The starting design is an antibody Fv directed at ribokinase-like isoform X1 from Leptinotarsa decemlineata.

The target sequence is: MSHSEIVVVGSCMIDFVSYAPRLPNVGETIHGKEFVTNFGGKGANQCVAAAKLGGKTALVARVGDDVWGPKYVHNLNKEQVNTQNIKSTDNTSTGVAQIIVSEKGENQIVIVAGANGKLSVEDVEEAQNSITNAKVLVVQLETSEQVAIRAIQFCRGRR

The starting Fv is: VH: QVQLQQPGAELVKPGTSMKLSCKASGYTFTTDLAHWVKQRPGQGLEWIGMIYSYNGETKYNENFKSKATLTVDKSSSTAYMQFSSLTSEDSAVYYCVRVMPADDPDDDDIYYWGQGTTLTVSS VL: DIVLTQSPASLAVSLGQRATISCRASESLNGLLIVELHWYQQKPGQPPKLLIFRASNRASGIPVRFSGSGSRTDFTLTINPVEADDVATYYCHQGLFGPMTFGSGTKLEIK

The two are predicted to dock like this:
Amino acid sequence: MSHSEIVVVGSCMIDFVSYAPRLPNVGETIHGKEFVTNFGGKGANQCVAAAKLGGKTALVARVGDDVWGPKYVHNLNKEQVNTQNIKSTDNTSTGVAQIIVSEKGENQIVIVAGANGKLSVEDVEEAQNSITNAKVLVVQLETSEQVAIRAIQFCRGRR
Amino acid sequence: QVQLQQPGAELVKPGTSMKLSCKASGYTFTTDLAHWVKQRPGQGLEWIGMIYSYNGETKYNENFKSKATLTVDKSSSTAYMQFSSLTSEDSAVYYCVRVMPADDPDDDDIYYWGQGTTLTVSS
Amino acid sequence: DIVLTQSPASLAVSLGQRATISCRASESLNGLLIVELHWYQQKPGQPPKLLIFRASNRASGIPVRFSGSGSRTDFTLTINPVEADDVATYYCHQGLFGPMTFGSGTKLEIK
Repeated sequence: MSHSEIVVVGSCMIDFVSYAPRLPNVGETIHGKEFVTNFGGKGANQCVAAAKLGGKTALVARVGDDVWGPKYVHNLNKEQVNTQNIKSTDNTSTGVAQIIVSEKGENQIVIVAGANGKLSVEDVEEAQNSITNAKVLVVQLETSEQVAIRAIQFCRGRR
Repeated sequence: QVQLQQPGAELVKPGTSMKLSCKASGYTFTTDLAHWVKQRPGQGLEWIGMIYSYNGETKYNENFKSKATLTVDKSSSTAYMQFSSLTSEDSAVYYCVRVMPADDPDDDDIYYWGQGTTLTVSS
Repeated sequence: DIVLTQSPASLAVSLGQRATISCRASESLNGLLIVELHWYQQKPGQPPKLLIFRASNRASGIPVRFSGSGSRTDFTLTINPVEADDVATYYCHQGLFGPMTFGSGTKLEIK
């Protein structure tokens, strides 16, 4: 029976990044230099970062039932993040960030929350054992108030 | 070098229950998806359901929800399908399909079909 | 649920000629960056074998005489030239990471 020391309640995003000489003006079409797909999301990135520093981490989140959801979970598992409490969301796309980056490092981002918007109190309750046994709970600001409150309730007697 | 092992044939009586296995070897299977597919003689392929290995979540074809239960044992890399109350309509070949997501988002995913188990339900 | 309609149900072709099999989806199969339409070959007593993935990509070890094309709702498998070893039933398929849907199959025979 293993448990994680750091539990994050947060997001999973696929980043679609276009590198361009500059940001386009409204209505403009320009040619980019490179297109890259990355695994993103603040919650997941925090888990991966902590895992790379030797922390035992778990993520409570939702992914889509699209082609990207399973790839995202697979990547987190490879990064040694506990994925037991990541749920697939029926008929819903994995969250996406469409990003344009200029040569100067400026960016524009459009986010579609997708499955992240379906993260619920019930999901947090199903993760109760992981949350109550954690040393640290991190709840992302983008989660709903009800989700955040429920997660914190499981930790009340710990601190 | 990945191999999926399914029993070749099973003969059972109507009204019994039966558990089919699909054991993977040659790679660590912790985040794969395991599908089960039915094929009656001379007929096409019919999806039964799937299970995510990482958390045990299942999805079922509505026609099979009352017939089949899917489980996975990650320690042995084995996926299971349990039948309830078999009838002659359950006589078919049952394929296990294991799908491995690629490491990189743009790389090809890998999947494997088992050799199938021929189930015969006969009085 | 997505319905895949294959045609023809059977096809007889002379050795060395072209065989063309079509698959039509009830909804667009174009996802973000990925088209999830696949083609399989099945010989009697064997499991399906992957030929073409994501509409147009040959699987490892598949001869160049097998090719796939199409997008959205209309997809084609082409075998040219047909060889004796190609006698089999061919299926289109979608839904590798979710619920699977299969076409009804096309039996290829040699005249």

All interfaces described here are model-generated, and effects on binding are predicted from them rather than measured. Numbering is sequential along each chain, and binder residues are marked VH or VL.

The Fv straddles the target helix that carries V67 to K78. CDR-H1 and CDR-H3 lie along it, with VH D109 and D103 forming salt bridges to target K71 and K78. CDR-H2 follows the target strand around I86 and S88, while VL L32 and L33 cover a hydrophobic patch made of target F16, F35 and V96.

The first mutant changes Y to H at VH position 54 and E to Q at VH position 57. The tyrosine rests on target V73 and T83 and hydrogen-bonds to the I86 backbone; the glutamate lies against target K87 and bonds to the S88 backbone. Introduce the pair, and the result is an improvement in predicted binding. The new residues keep these contacts, VH Q57 also settles against target S88, and VH K59 gains a hydrogen bond there. A smaller ring and a neutral amide may fit the strand better, although their effects cannot be separated. Both are carried forward.

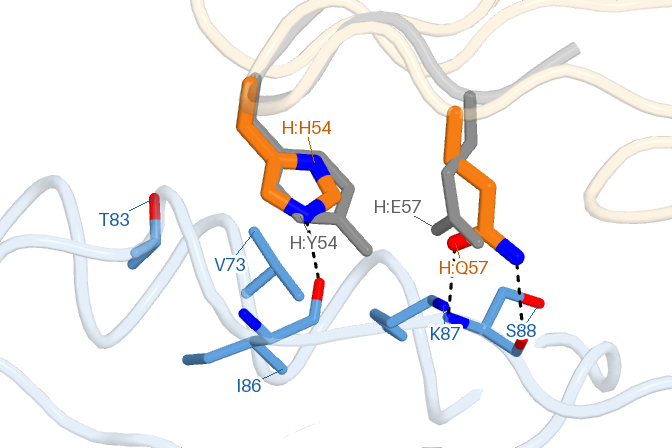
Y to H at VH position 54 and E to Q at VH position 57, with old side chains in gray, new ones in orange, and target V73, T83, I86, K87 and S88 in blue. Throughout, dashed lines are the polar contacts of just the one model drawn; some don't hold up in repeat predictions, and the text doesn't count them.

G to H at VL position 31 replaces a CDR-L1 residue that has no lasting contact with the target. This mutant's predicted affinity increases. The histidine hydrogen-bonds to target D66 and lies against D66 and S93, probably engaging a polar surface that glycine cannot reach. The substitution is kept.

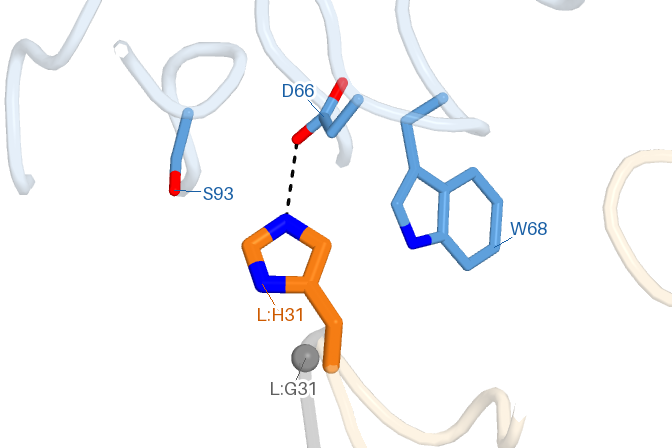
G to H at VL position 31, with target D66, W68 and S93.

The next mutant combines L to T at VH position 33, I to K at VL position 34 and G to I at VL position 98. The leucine touches target P70, the isoleucine touches V67 and W68, and the glycine shares a backbone hydrogen bond with D65. Together the substitutions leave the Fv a stronger predicted binder. These contacts persist and VL I98 adds packing against target D65, although VL K34 sits near the like charge of target K71 and VH T30 loses a hydrogen bond to target N77. The contacts do not clearly explain the gain. All three substitutions enter the best design so far.

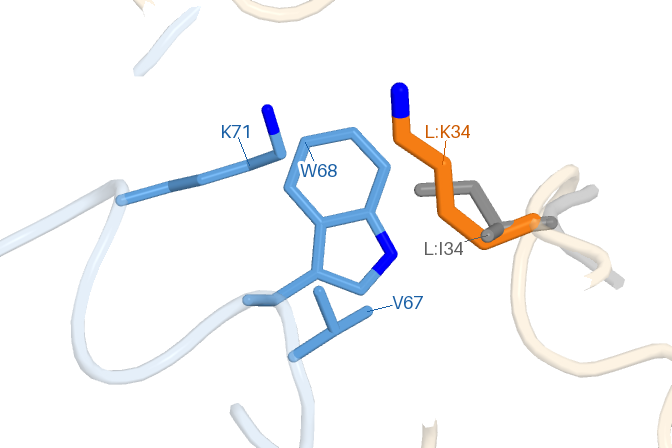
I to K at VL position 34, with target V67, W68 and K71.

N to M at VH position 55 replaces an asparagine that touches target Q84 and hydrogen-bonds to the I86 backbone. Between this mutant and the best design so far, the predicted advantage in binding goes to the latter. Methionine reaches target V73 and Q84 but loses the backbone bond, and VH Y52 loses its bond to target S88. Hydrophobic contact apparently cannot replace polar pairing with the strand.

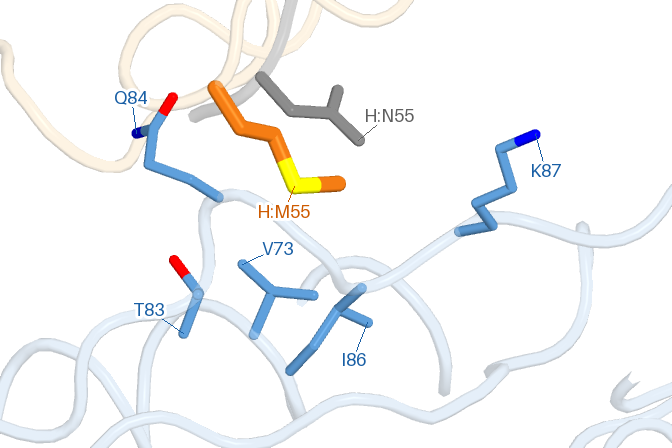
N to M at VH position 55, with target V73, T83, Q84, I86 and K87.

I to G at VL position 98 restores the starting residue, removing a side chain that leans on target D65. In this binder, the reversion does not appreciably alter predicted binding. The backbone bond to target D65 survives, which suggests that the side chain is dispensable and that the earlier gain owes more to VH T33, VL K34 or both. With no advantage to the mutant, VL I98 stays.

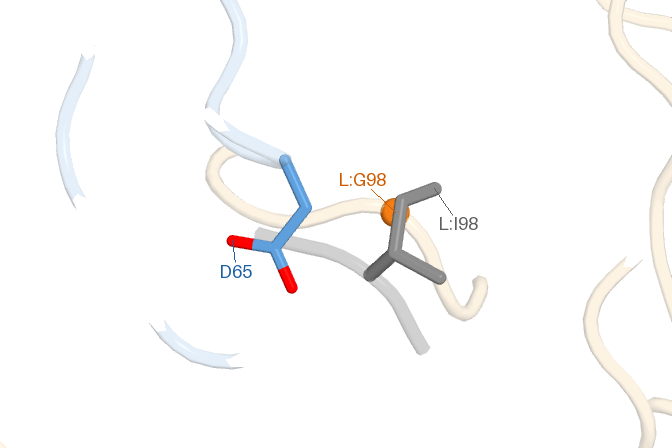
I to G at VL position 98, with target D65.

Another mutant alters VH with K to F at position 59, P to G at position 101 and D to Y at position 104. The lysine forms salt bridges with target D65 and D90 and bonds to S88, the proline sits on P70, K71 and H74, and the aspartate grazes K71. Introduce these together, and a steep decline in predicted binding follows. The mutant cannot be placed reliably on the target. Lost charge pairing and a looser CDR-H3 are plausible causes, but neither is isolated.

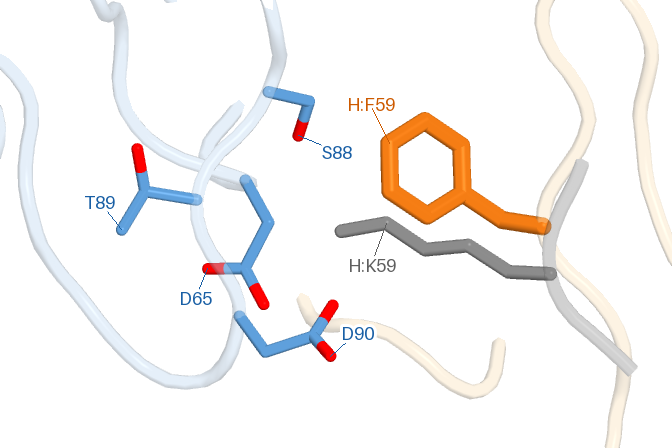
K to F at VH position 59, with the mutant laid onto the earlier design's pose beside target D65, S88, T89 and D90.

N to L at VH position 55 again replaces the amide that meets target Q84 and the I86 backbone. The mutant's computed affinity decreases. Leucine lies against target V73 and T83, and neither it nor VH H54 bonds to the I86 backbone, although VH Q57 now does. As with methionine, a nonpolar residue here seems to disturb the hydrogen bonding of the surrounding loop.

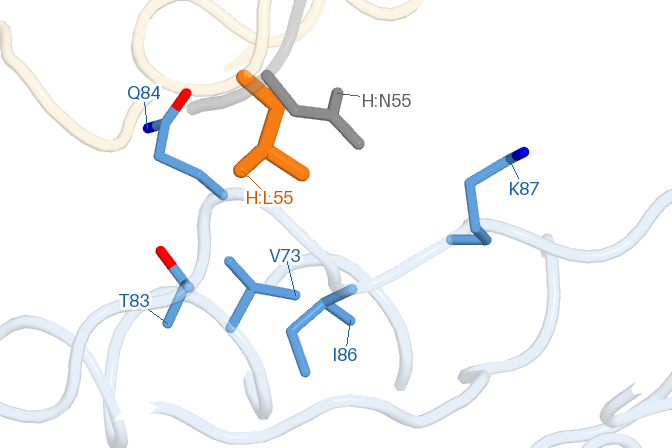
N to L at VH position 55, with target V73, T83, Q84, I86 and K87.

L to M at VL position 96 exchanges a CDR-L3 residue that touches target V67 and shares a backbone hydrogen bond with it. The substitution leaves the Fv about as good a binder in the prediction. Methionine preserves both interactions, as might be expected of a similarly sized hydrophobic residue, and is not adopted.

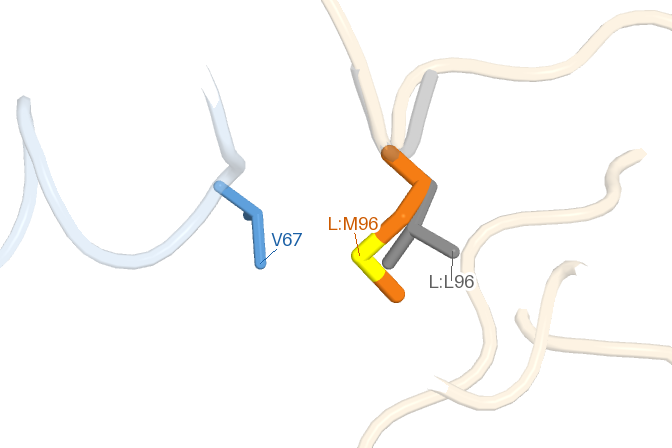
L to M at VL position 96, with target V67.

In the same loop, L to R at VL position 96 is paired with F to K at VL position 97, where the old residues contact target V67 and D66, respectively. Against the best design so far, predicted binding is roughly a tie. Neither new residue holds a stable contact, and target D65 loses its links to VH K59 and VL I98. New packing of VH Y52 on target P70 and VL H31 on target S93 may compensate, but the tie is not well explained. The pair is set aside.

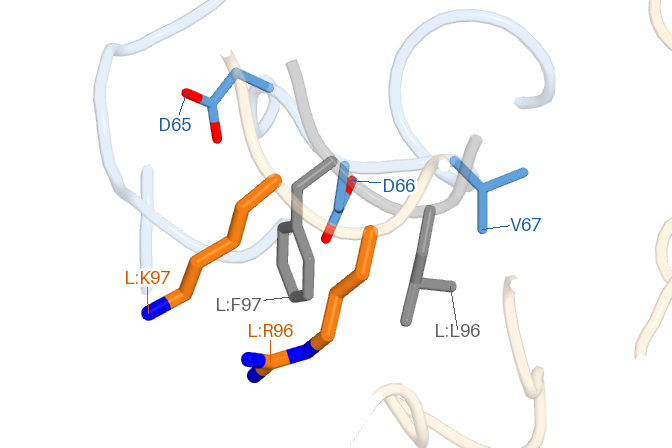
L to R at VL position 96 and F to K at VL position 97, with target D65, D66 and V67.

D to S at VH position 103 replaces a residue that hydrogen-bonds to target H74 and, through its backbone, to K78. In this binder, serine makes essentially no difference to modelled binding. It keeps the bond to target H74 and rests against K78, so the negative charge appears unnecessary. The aspartate remains.

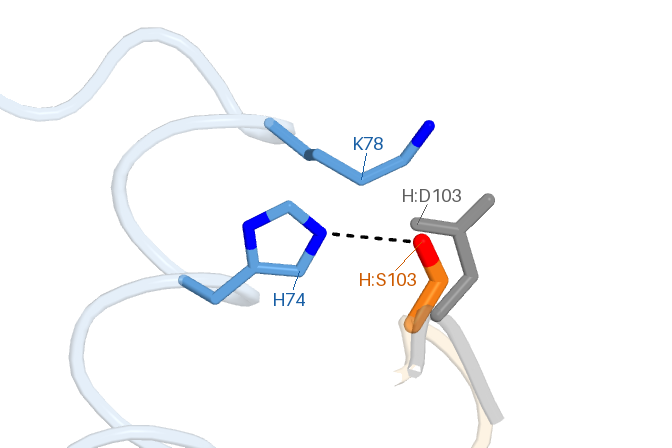
D to S at VH position 103, with target H74 and K78.

P to Y at VH position 101 puts an aromatic ring where proline meets target P70, K71 and H74. Introduce it, and there is no real shift in predicted binding. Tyrosine covers the same residues and adds a hydrogen bond from its backbone to target H74. The site seems to have room for a larger residue without rewarding it, and proline is retained.

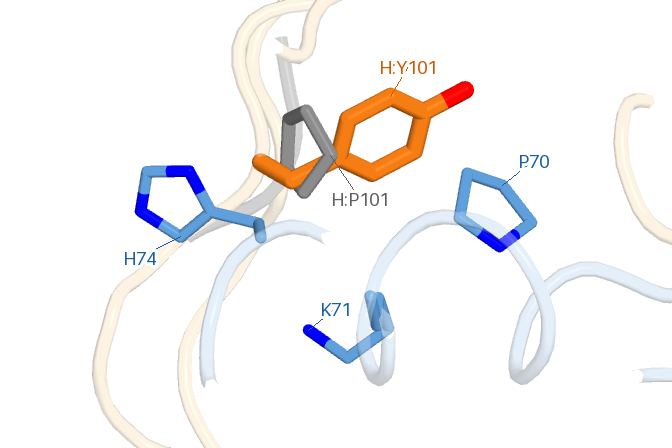
P to Y at VH position 101, with target P70, K71 and H74.

A further VH mutant carries N to L at position 55, K to Y at position 59 and D to N at position 103. The asparagine engages target Q84 and I86, the lysine D65, S88 and D90, and the aspartate H74 and K78. Predicted affinity decreases sharply, and no dependable pose emerges. Leucine at VH 55 is already unfavorable alone, and removing the lysine's charge probably compounds the damage, though the individual shares are unknown.

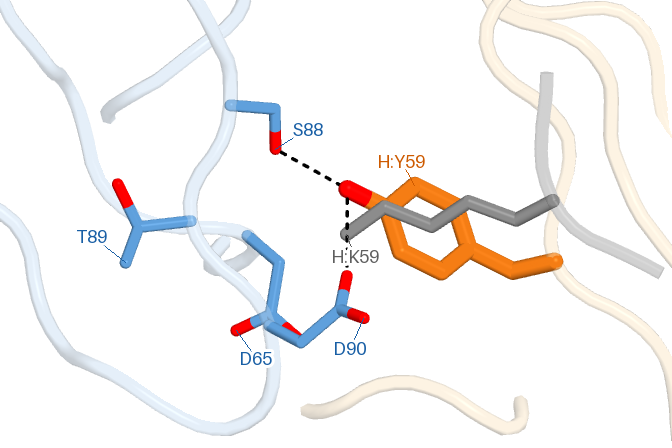
K to Y at VH position 59, with the mutant laid onto the earlier design's pose beside target D65, S88, T89 and D90.

K to E at VH position 59 comes with D to H at VH position 106. The lysine pairs with target D65 and D90, whereas the aspartate only brushes T37. These substitutions leave the Fv a far weaker predicted binder. VH E59 finds no stable partner, VH H106 remains marginal, and VH P105 loses contact with target T37 and W68. Repulsion between the glutamate and the target's aspartates is the likeliest cause, though the CDR-H3 substitution may contribute.

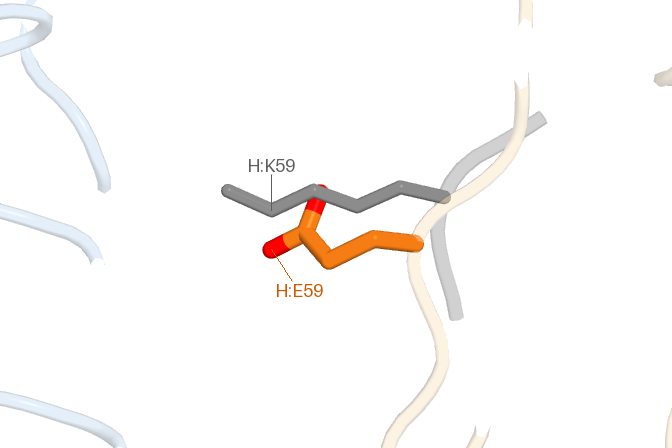
K to E at VH position 59, with the old binder laid onto the new pose and no target residue near enough to draw.

D to G at VH position 103 strips the side chain from the residue bonded to target H74 and K78. Compared with the best design so far, the mutant is about level in computed binding. Glycine only skims target F39, H74, N75 and K78, while VH D109 and VL K34 gain packing against target K71. As with serine, the result suggests that the aspartate contributes little, and the design is unchanged.

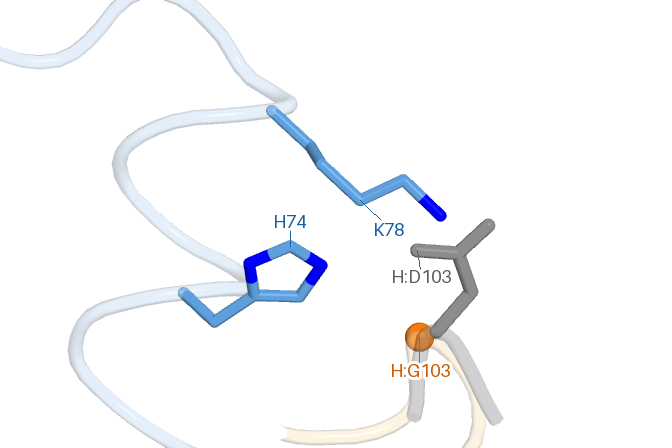
D to G at VH position 103, with target H74 and K78.

H to N at VL position 31 is combined with K to I at VL position 34. The histidine bonds to target D66, and the lysine lies across V67 and W68, near K71. In this binder, the pair reduces predicted binding. VL N31 scarcely reaches target D66 and S93, VL I34 touches only W68, and VL L32 loses its hold on W68. The salt bridge from VH K59 to target D65 also disappears. Loss of the histidine plausibly matters, given its earlier benefit, but its effect is not isolated here.

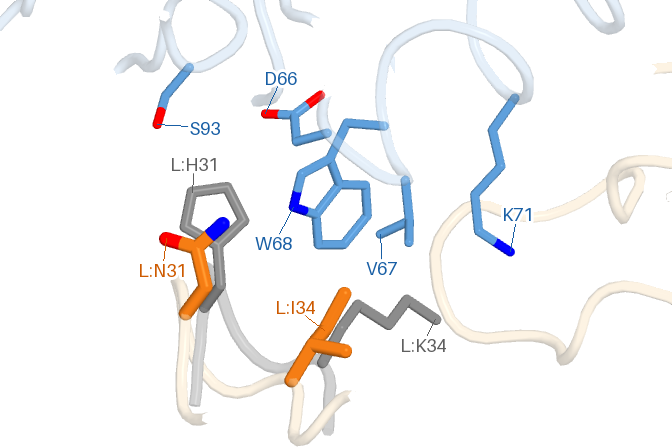
H to N at VL position 31 and K to I at VL position 34, with target D66, V67, W68, K71 and S93.

The best design overall is therefore the third mutant, which carries T33, H54 and Q57 in VH and H31, K34 and I98 in VL. Its interface is modelled with confidence, and it is predicted to bind far better than the starting design.

Its sequence is: VH: QVQLQQPGAELVKPGTSMKLSCKASGYTFTTDTAHWVKQRPGQGLEWIGMIYSHNGQTKYNENFKSKATLTVDKSSSTAYMQFSSLTSEDSAVYYCVRVMPADDPDDDDIYYWGQGTTLTVSS VL: DIVLTQSPASLAVSLGQRATISCRASESLNHLLKVELHWYQQKPGQPPKLLIFRASNRASGIPVRFSGSGSRTDFTLTINPVEADDVATYYCHQGLFIPMTFGSGTKLEIK

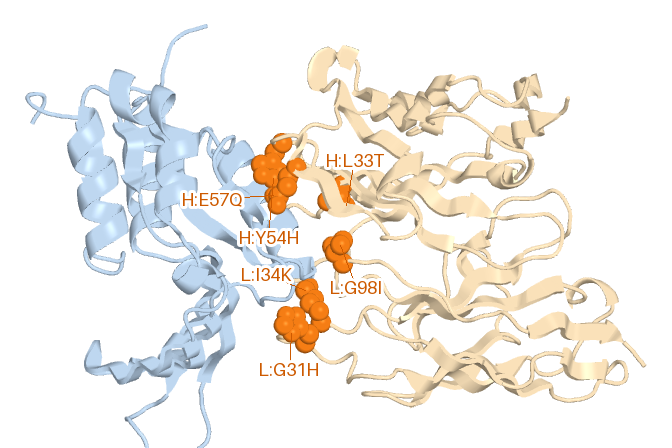
The final complex, with the target in pale blue, the binder in pale orange and the side chains that differ from the start as orange spheres.

Against this target, the predictions favor a polar CDR-H2 that hydrogen-bonds along target I86 to S88, with asparagine at VH 55 and the pairing of VH H54 and Q57. They favor lysine at VH 59, facing target D65 and D90: every mutant lacking it fares far worse, although each carries other substitutions. Histidine at VL 31, bonded to target D66, is the one gain traced to a single substitution, while VH T33 and VL K34 are supported only as part of a group. Hydrophobic contact from VL L32, VL L33 and VH P105 with the target's aromatic residues, and the salt bridge from VH D109 to target K71, persist but are not tested directly.

VH 101 and 103 and VL 96 to 98 tolerate quite different side chains without predicted gain. What the predictions discourage is a hydrophobic residue at VH 55, combinations that put an aromatic or acidic residue at VH 59, and giving up VL H31 and K34 together.